The target is a phosphatidylethanolamine-binding protein from the Terrabacteria group.

Target sequence: MRFTLTSTAFSEGGSIPRIHTCDGDDVSPPLAWSGAPDGTASLALIVDDPDAGGFVHWVAHAIDPVAGSLPEGVSGVAGGLAEGRNGFGDVGYGGPCPPSGTHRYAFRLLALDVAPTLTDAPTADAVRAAAASHTVGEATLTGTYRRGG

Starting minibinder sequence: SKALLEAIKRMFDKLSREIDEMIERLREKGLENNEDVKERVRVLYKFREKLRIAIRKAEKGELPAEEALRKLRGYAPYIKAHLAALEEIIKAN

Predicted complex (target, then binder):
Amino acid sequence: MRFTLTSTAFSEGGSIPRIHTCDGDDVSPPLAWSGAPDGTASLALIVDDPDAGGFVHWVAHAIDPVAGSLPEGVSGVAGGLAEGRNGFGDVGYGGPCPPSGTHRYAFRLLALDVAPTLTDAPTADAVRAAAASHTVGEATLTGTYRRGG
Amino acid sequence: SKALLEAIKRMFDKLSREIDEMIERLREKGLENNEDVKERVRVLYKFREKLRIAIRKAEKGELPAEEALRKLRGYAPYIKAHLAALEEIIKAN
């Protein structure tokens, strides 16, 4: 079984709905995954904009691989998700906000063979460093967003 | 530190004034009901409010000044880019 990441809100290469962007309510999108490799102990999520130098929109970690999904709007809910600091300097999801053009947003789900100990509100770099020798799989879902003309 | 926080407040005040001046220019041009203008202005207000809250927390000692600076560095380029896009709309009208 391949390790895959999907959303009911958008398809691979598809447009991210306005509700999940700075033009809407910055609500985190729903995510679902399947096929995490054997030996996966935890998942980490990093969302970035490769069209803006890798600006980070969401960091989450210590995700239970058995859960199989994150519901819409899980970001910022007390007791819901262990989250890190995004490129805006906030903890949690910060929606797409391209000033011009169409940008890609890569949702990168890392399957880790440990559950690393991380400080509160880690950066994407801290999560990447903790994951570096422990990543046994990666699933990517890429959405796009363009401000209306 | 107090010196860092004062620098942050000065930078924020400058951005806040740029936003207010842009909104006035948009009104003078009769552009306040243009859909793209409305959406960008709403984003500018949202981002300004996020920074204002962070600065107030830092003033109260509830947030380190370094963390307020990190938020300013994250939001300011987006604020400036949206202001630049609004400037282009003004020039086109």
């Amino acid at each position: 079984m391949r390790f895959t990441l999907t959303s009911t809100a958008f398809s691979e290469g598809g447009s991210i709905p306005r509700i999940h962007t700075c033009d809407g309510d910055d609500v985190s999108p729903p995510l679902a995954w399947s096929g995490a490799p054997d030996g996966t102990a935890s998942l980490a999520l990093i969302v970035d904009d490769p069209d803006a130098g890798g600006f980070v929109h969401w960091v989450a970690h210590a995700i239970d691989p058995v859960a199989g999904s994150l519901p819409e709007g899980v970001s910022g809910v007390a007791g819901g998700l262990a989250e890190g600091r995004n490129g805006f300097g906030d903890v949690g999801y910060g929606g797409p906000c391209p000033p011009s053009g169409t940008h890609r947003y890569a949702f990168r789900l890392l399957a880790l063979d440990v559950a690393p100990t991380l400080t509160d509100a880690p950066t994407a770099d801290a999560v990447r460093a903790a994951a570096a020798s422990h990543t046994v799989g990666e699933a990517t879902l890429t959405g796009t967003y363009r401000r209306g003309g | 530190s107090k010196a860092l926080l004062e620098a942050i407040k000065r930078m924020f005040d400058k951005l806040s004034r740029e936003i207010d001046e842009m909104i006035e220019r948009l009104r003078e041009k009769g552009l306040e009901n243009n859909e793209d203008v409305k959406e960008r202005v709403r984003v500018l207000y949202k981002f300004r409010e996020k920074l204002r809250i962070a600065i107030r927390k830092a003033e109260k000692g509830e947030l380190p000044a370094e963390e307020a600076l990190r938020k300013l560095r994250g939001y300011a380029p987006y604020i400036k880019a949206h202001l630049a896009a609004l400037e282009e709309i003004i020039k086109a009208n």

All structures and effects on binding described here are computed estimates, and none has been tested by experiment.

The first design carries E39→Y in the binder's second helix and is computed to be strongly unfavorable. E39 forms a salt bridge with target R18, although it also lies near the like-charged target D23. With tyrosine, the model finds no reliable binding arrangement, so the new contacts cannot be assessed. Loss of the charge pair or the added bulk could be responsible.

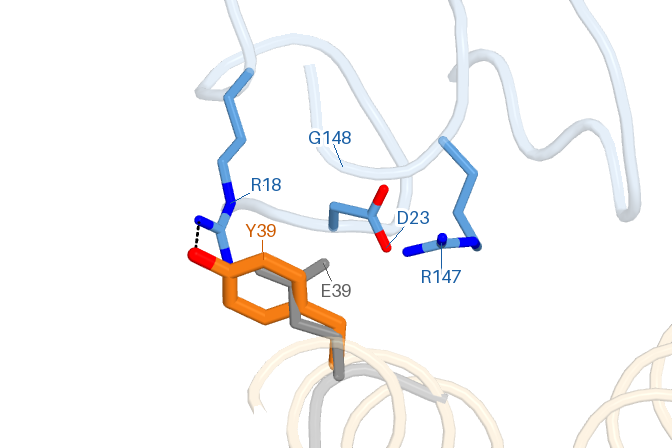
E39→Y is shown with target R18, D23, R147 and G148, with the old side chain in gray, the new one in orange and target residues in blue. Dashes in these pictures mark polar contacts in a single prediction; a bond that most other predictions lack is treated as absent in the text.

K71→Y, in the third helix, gives a poorer predicted binder. The lysine makes a salt bridge with target D90 and a hydrogen bond to the backbone of target G89. Tyrosine rests against both residues but makes neither bond, and binder V43 and R70 lose contact with target C22 and R85, respectively. Packing alone apparently does not replace what lysine provides.

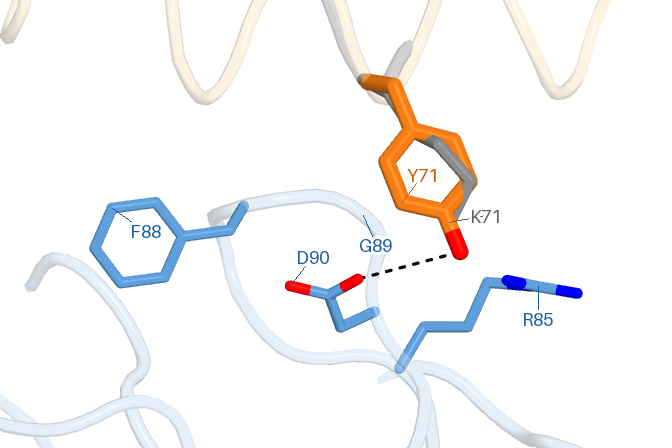
K71→Y is shown with target R85, F88, G89 and D90.

At the same position, K71→R is predicted to be highly deleterious. Arginine preserves the salt bridge with target D90 and the packing on G89, but lacks the backbone hydrogen bond. Positive charge is therefore not enough, and the loop may suit lysine's compact amino group better than a broad guanidinium. The contacts do not explain why the penalty exceeds that of tyrosine.

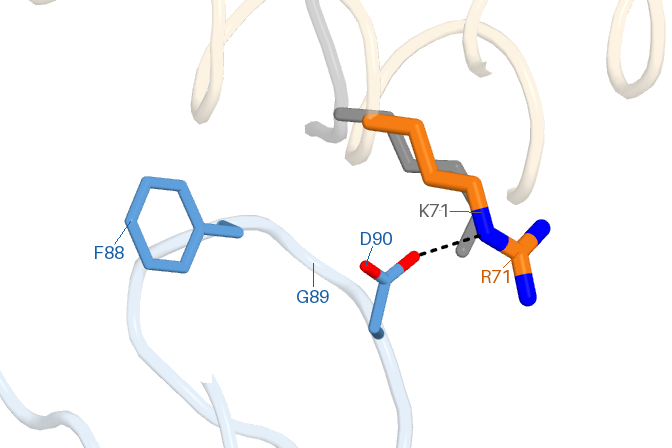
K71→R is shown with target F88, G89 and D90.

The neighboring change R70→I is predicted to be beneficial. R70 lies against target G89 and the like-charged R85, whereas isoleucine only grazes these residues and target F88. Since no new interaction appears, the gain probably comes from removing an arginine that is poorly suited to this spot, though the contacts do not establish why. This design becomes the parent sequence.

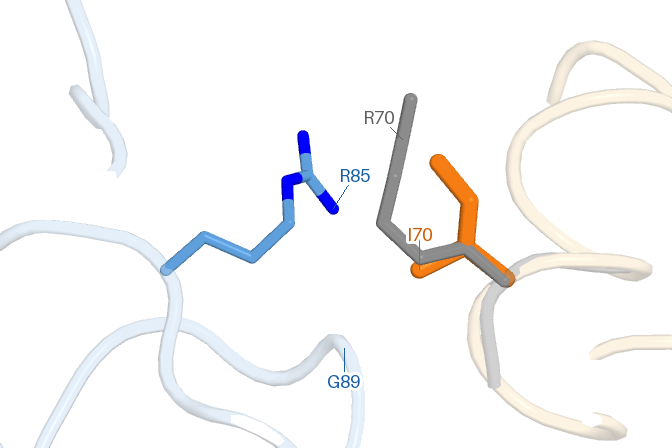
R70→I is shown with target R85 and G89.

Adding H82→F, farther along the third helix, yields a better predicted binder. Histidine packs only against target R147, while phenylalanine also reaches C97, P98 and P99. Its nonpolar ring plausibly complements this cysteine- and proline-lined surface. In the second helix, binder E39 gains a salt bridge with target R147, R40 a hydrogen bond to the target G148 backbone, and V43 a contact with target C97, although R42 loses a hydrogen bond to the target D23 backbone. The parent sequence now carries both I70 and F82.

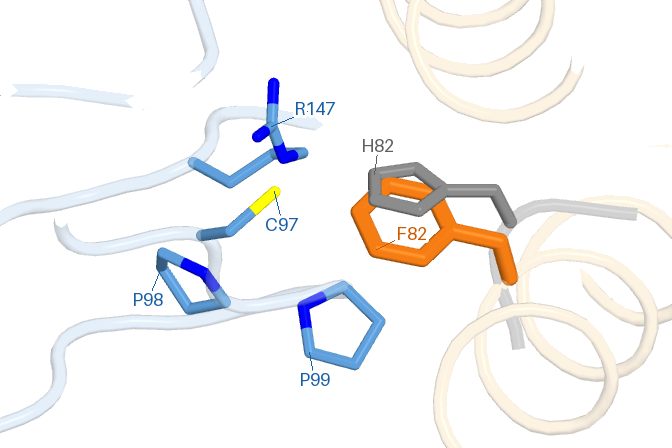
H82→F is shown with target C97, P98, P99 and R147.

Y75→R, also in the third helix, is predicted to be neutral. The tyrosine lies against target F88 and D90 and hydrogen-bonds to the latter. Arginine keeps the F88 packing, bonds to that residue's backbone and forms a salt bridge with D90. One set of polar interactions seems to substitute for the other, and the parent sequence retains Y75.

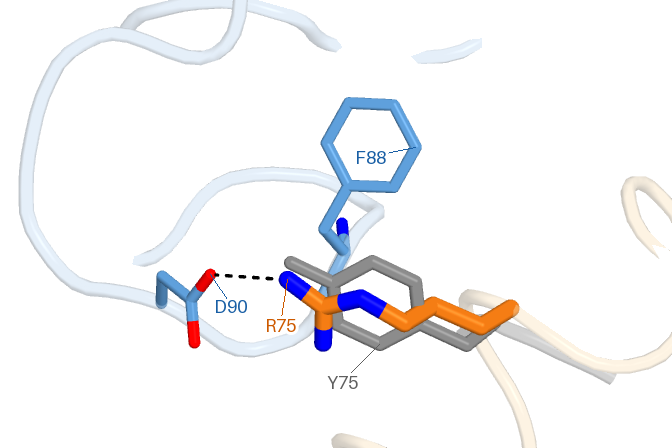
Y75→R is shown with target F88 and D90.

For I70→K, predicted binding is essentially unchanged. Lysine packs against target R85, which isoleucine only brushes, and restores a positive charge beside it. Binder F47 loses contact with target F88, and binder K71 loses its backbone hydrogen bond. This tolerance suggests that charge repulsion alone does not account for the earlier gain at position 70, nor that hydrogen bond alone for the penalties at 71. I70 stays in place.

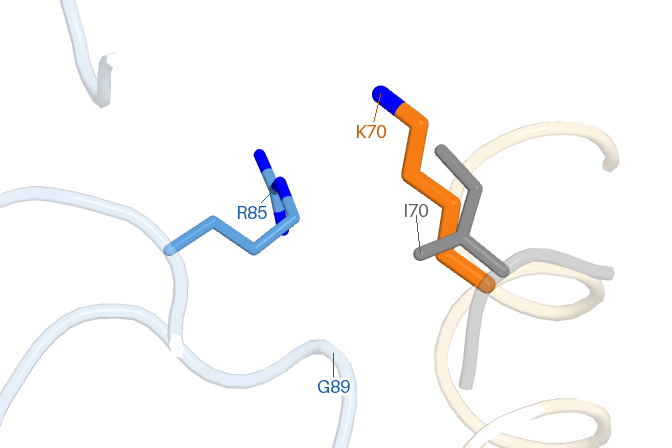
I70→K is shown with target R85 and G89.

In the second helix, F47→E is computed to be unfavorable. The phenylalanine contacts target F88 and C97, whereas glutamate makes only marginal contact with C97. The salt bridge from binder K46 to target D26 also disappears, as does the packing of binder A85 on target P99. A carboxylate is probably a poor replacement for a ring on this nonpolar patch.

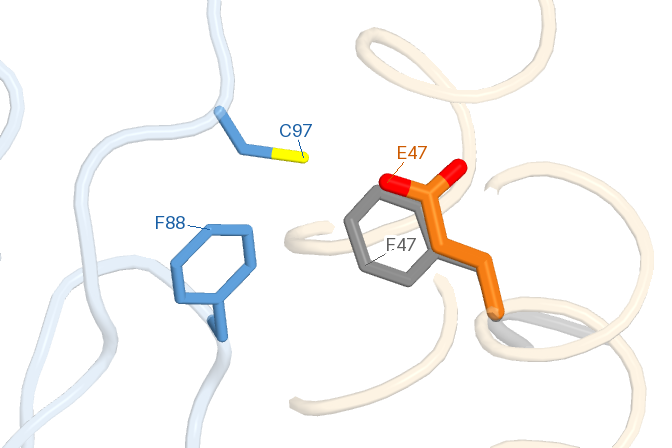
F47→E is shown with target F88 and C97.

The design with R42→K, in the same helix, is neither a better nor a poorer predicted binder. R42 sits near the like-charged target R18, and lysine has no persistent contact with the target. The position appears to contribute little with either residue, and the change is not carried forward.

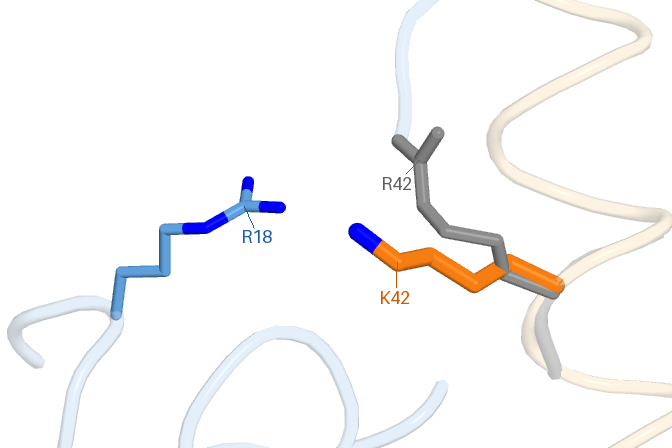
R42→K is shown with target R18.

D36→Y, earlier in the second helix, is predicted to be harmless but brings no advantage. In the parent sequence, D36 rests against the target's C-terminal G149, and tyrosine extends this contact to G148. Extra packing on a glycine-rich and probably mobile chain end may be worth little, and D36 is retained.

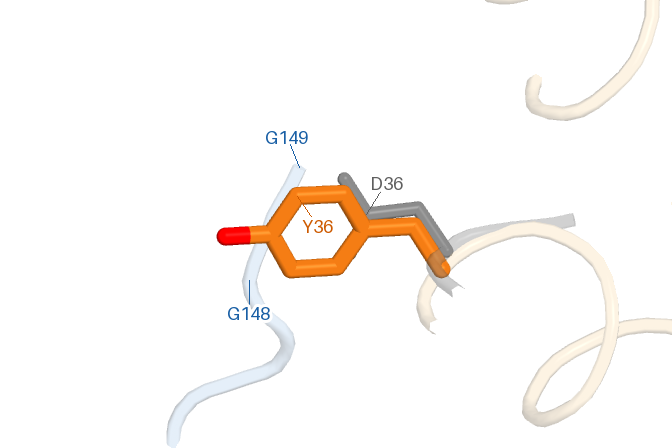
D36→Y is shown with target G148 and G149.

Y75→P is predicted to be harmful. Proline still touches target F88 but loses the packing and hydrogen bond with D90. Binder K50 forms a salt bridge with that aspartate instead, while binder V43, K46 and K71 each lose an interaction. Unlike tyrosine and arginine, proline offers D90 no polar partner, and its lack of a backbone NH may also distort the third helix.

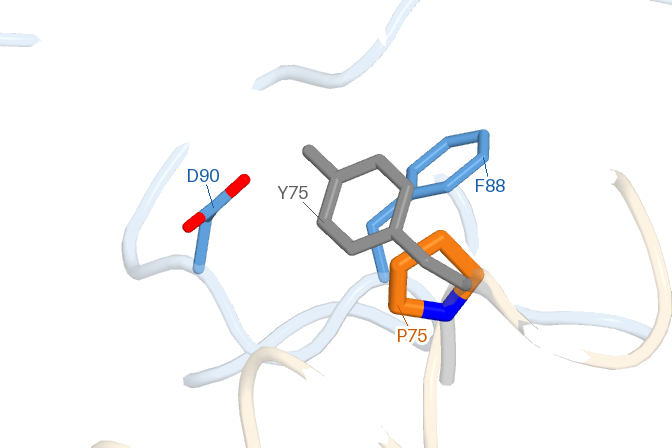
Y75→P is shown with target F88 and D90.

The computed effect of I70→Y is neutral. Tyrosine packs against target R85, replacing isoleucine's glancing contacts, but the closer approach brings no evident benefit. With isoleucine, lysine and tyrosine performing alike, position 70 appears to be a permissive edge of the interface. The parent sequence keeps I70.

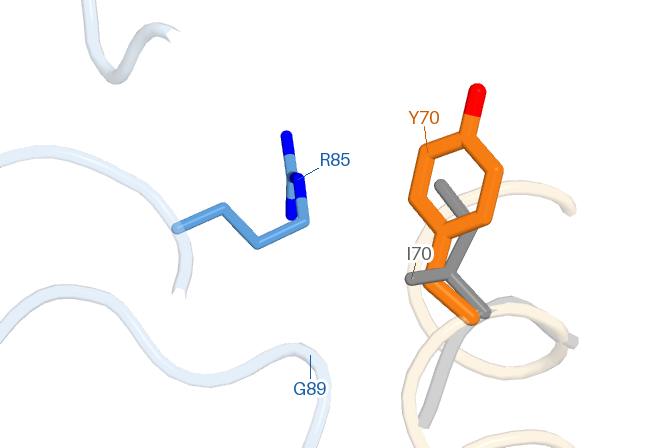
I70→Y is shown with target R85 and G89.

G74→L, in the third helix, produces a much poorer predicted binder. The glycine makes only faint contact with target F55, G87 and F88, and with leucine the complex can no longer be modeled with confidence. A likely interpretation is that the absence of a side chain lets the helix approach the target loop, leaving too little room for leucine.

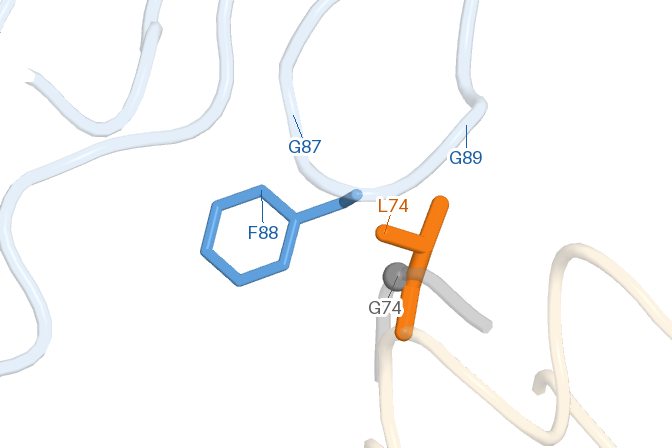
G74→L is shown with target G87, F88 and G89.

D36→Q makes no appreciable difference to predicted binding. Glutamine keeps the contact with target G149 and adds a hydrogen bond to its backbone. As with tyrosine, an added interaction at the target's terminus seems to count for little, perhaps because water competes for the exposed groups. The change is not kept.

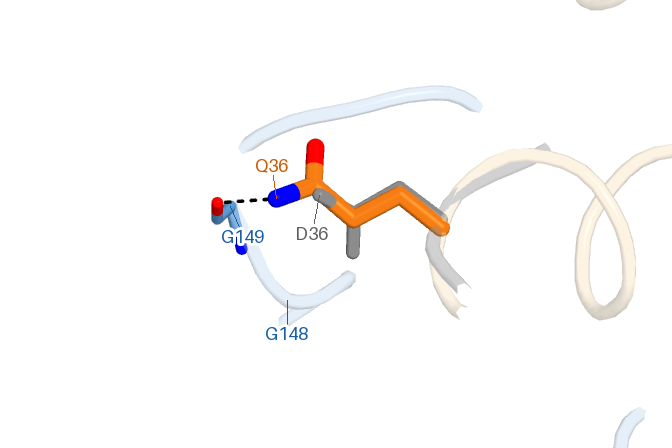
D36→Q is shown with target G148 and G149.

F82→Q is computed to be very unfavorable. Glutamine hydrogen-bonds to target R147 but gives up the ring's packing against C97, P98, P99 and R147. Binder E39 and R40 also lose their salt bridge and packing, respectively, with target R147. A single polar bond apparently cannot compensate for the lost nonpolar surface.

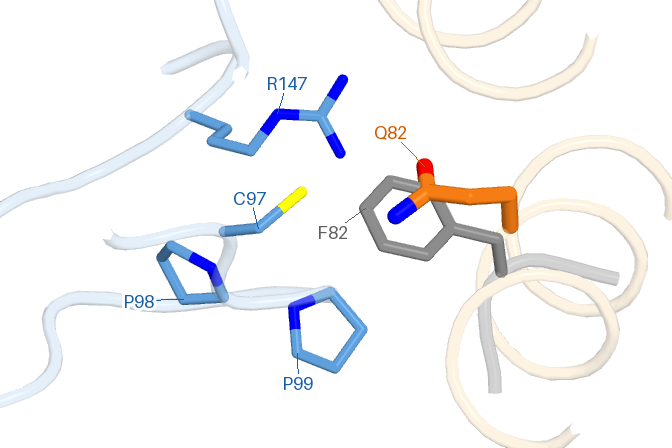
F82→Q is shown with target C97, P98, P99 and R147.

One helical turn away, Y78→I is predicted to be neutral. Tyrosine contacts target F55, F88 and C97, and isoleucine keeps the first two. Binder I70 gains contact with target G89, while binder K71 loses its hydrogen bond there. Hydrophobic packing against the two phenylalanines seems sufficient, with no need for a ring or hydroxyl. Y78 remains in the parent sequence.

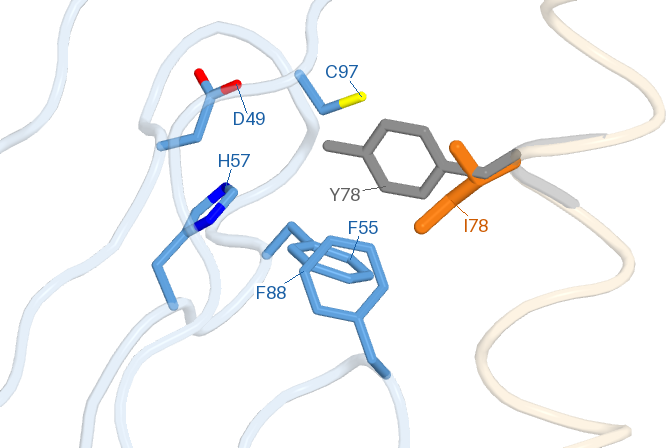
Y78→I is shown with target D49, F55, H57, F88 and C97.

The design carrying F82→V is a far poorer predicted binder. Of phenylalanine's four target partners, valine reaches only P99. Binder E39 gains backbone hydrogen bonds but loses its salt bridge with target R147, and binder R40 no longer packs on that arginine. Hydrophobicity alone thus appears insufficient, and the side chain probably must be large enough to span from target C97 to R147.

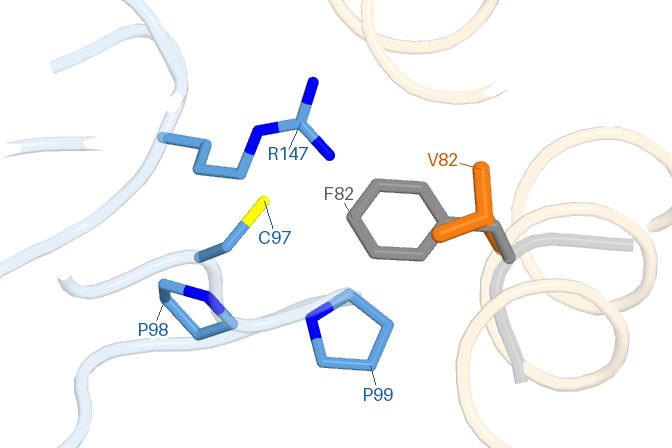
F82→V is shown with target C97, P98, P99 and R147.

The best design overall combines R70→I and H82→F. It is a much better predicted binder than the starting sequence, and its interface is modeled with confidence.

Final sequence: SKALLEAIKRMFDKLSREIDEMIERLREKGLENNEDVKERVRVLYKFREKLRIAIRKAEKGELPAEEALIKLRGYAPYIKAFLAALEEIIKAN

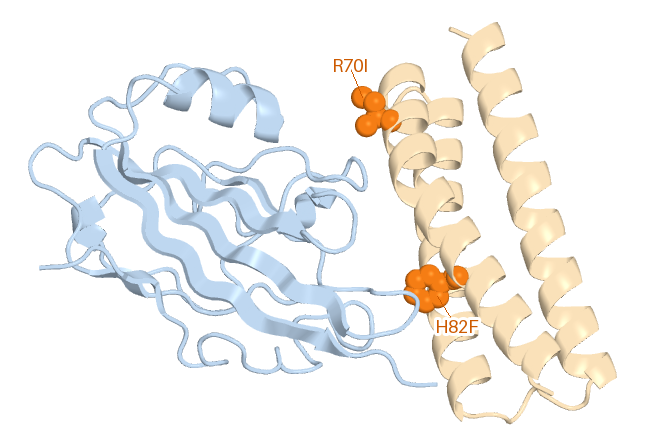
The final complex is shown with the target in pale blue, the binder in pale orange and the side chains that differ from the start as orange spheres.

Against this target, the predictions favor a nonpolar center presented by the binder's second and third helices. Position 82 does best with phenylalanine covering target C97, P98, P99 and R147, while histidine is less suitable and glutamine and valine are heavily penalized. Binder F47 is preferred to an acid against target F88 and C97, and position 78 accepts tyrosine or isoleucine against target F55 and F88.

Around this center, the predictions favor binder E39 near target R147, lysine specifically at 71 beside target G89 and D90, and tyrosine or arginine at 75, both able to bond to D90. Glycine is preferred at 74, where space appears limited. Positions 36, 42 and 70 are more tolerant, although arginine at 70 is disfavored. The models also argue against tyrosine at 39, tyrosine or arginine at 71, leucine at 74 and proline at 75.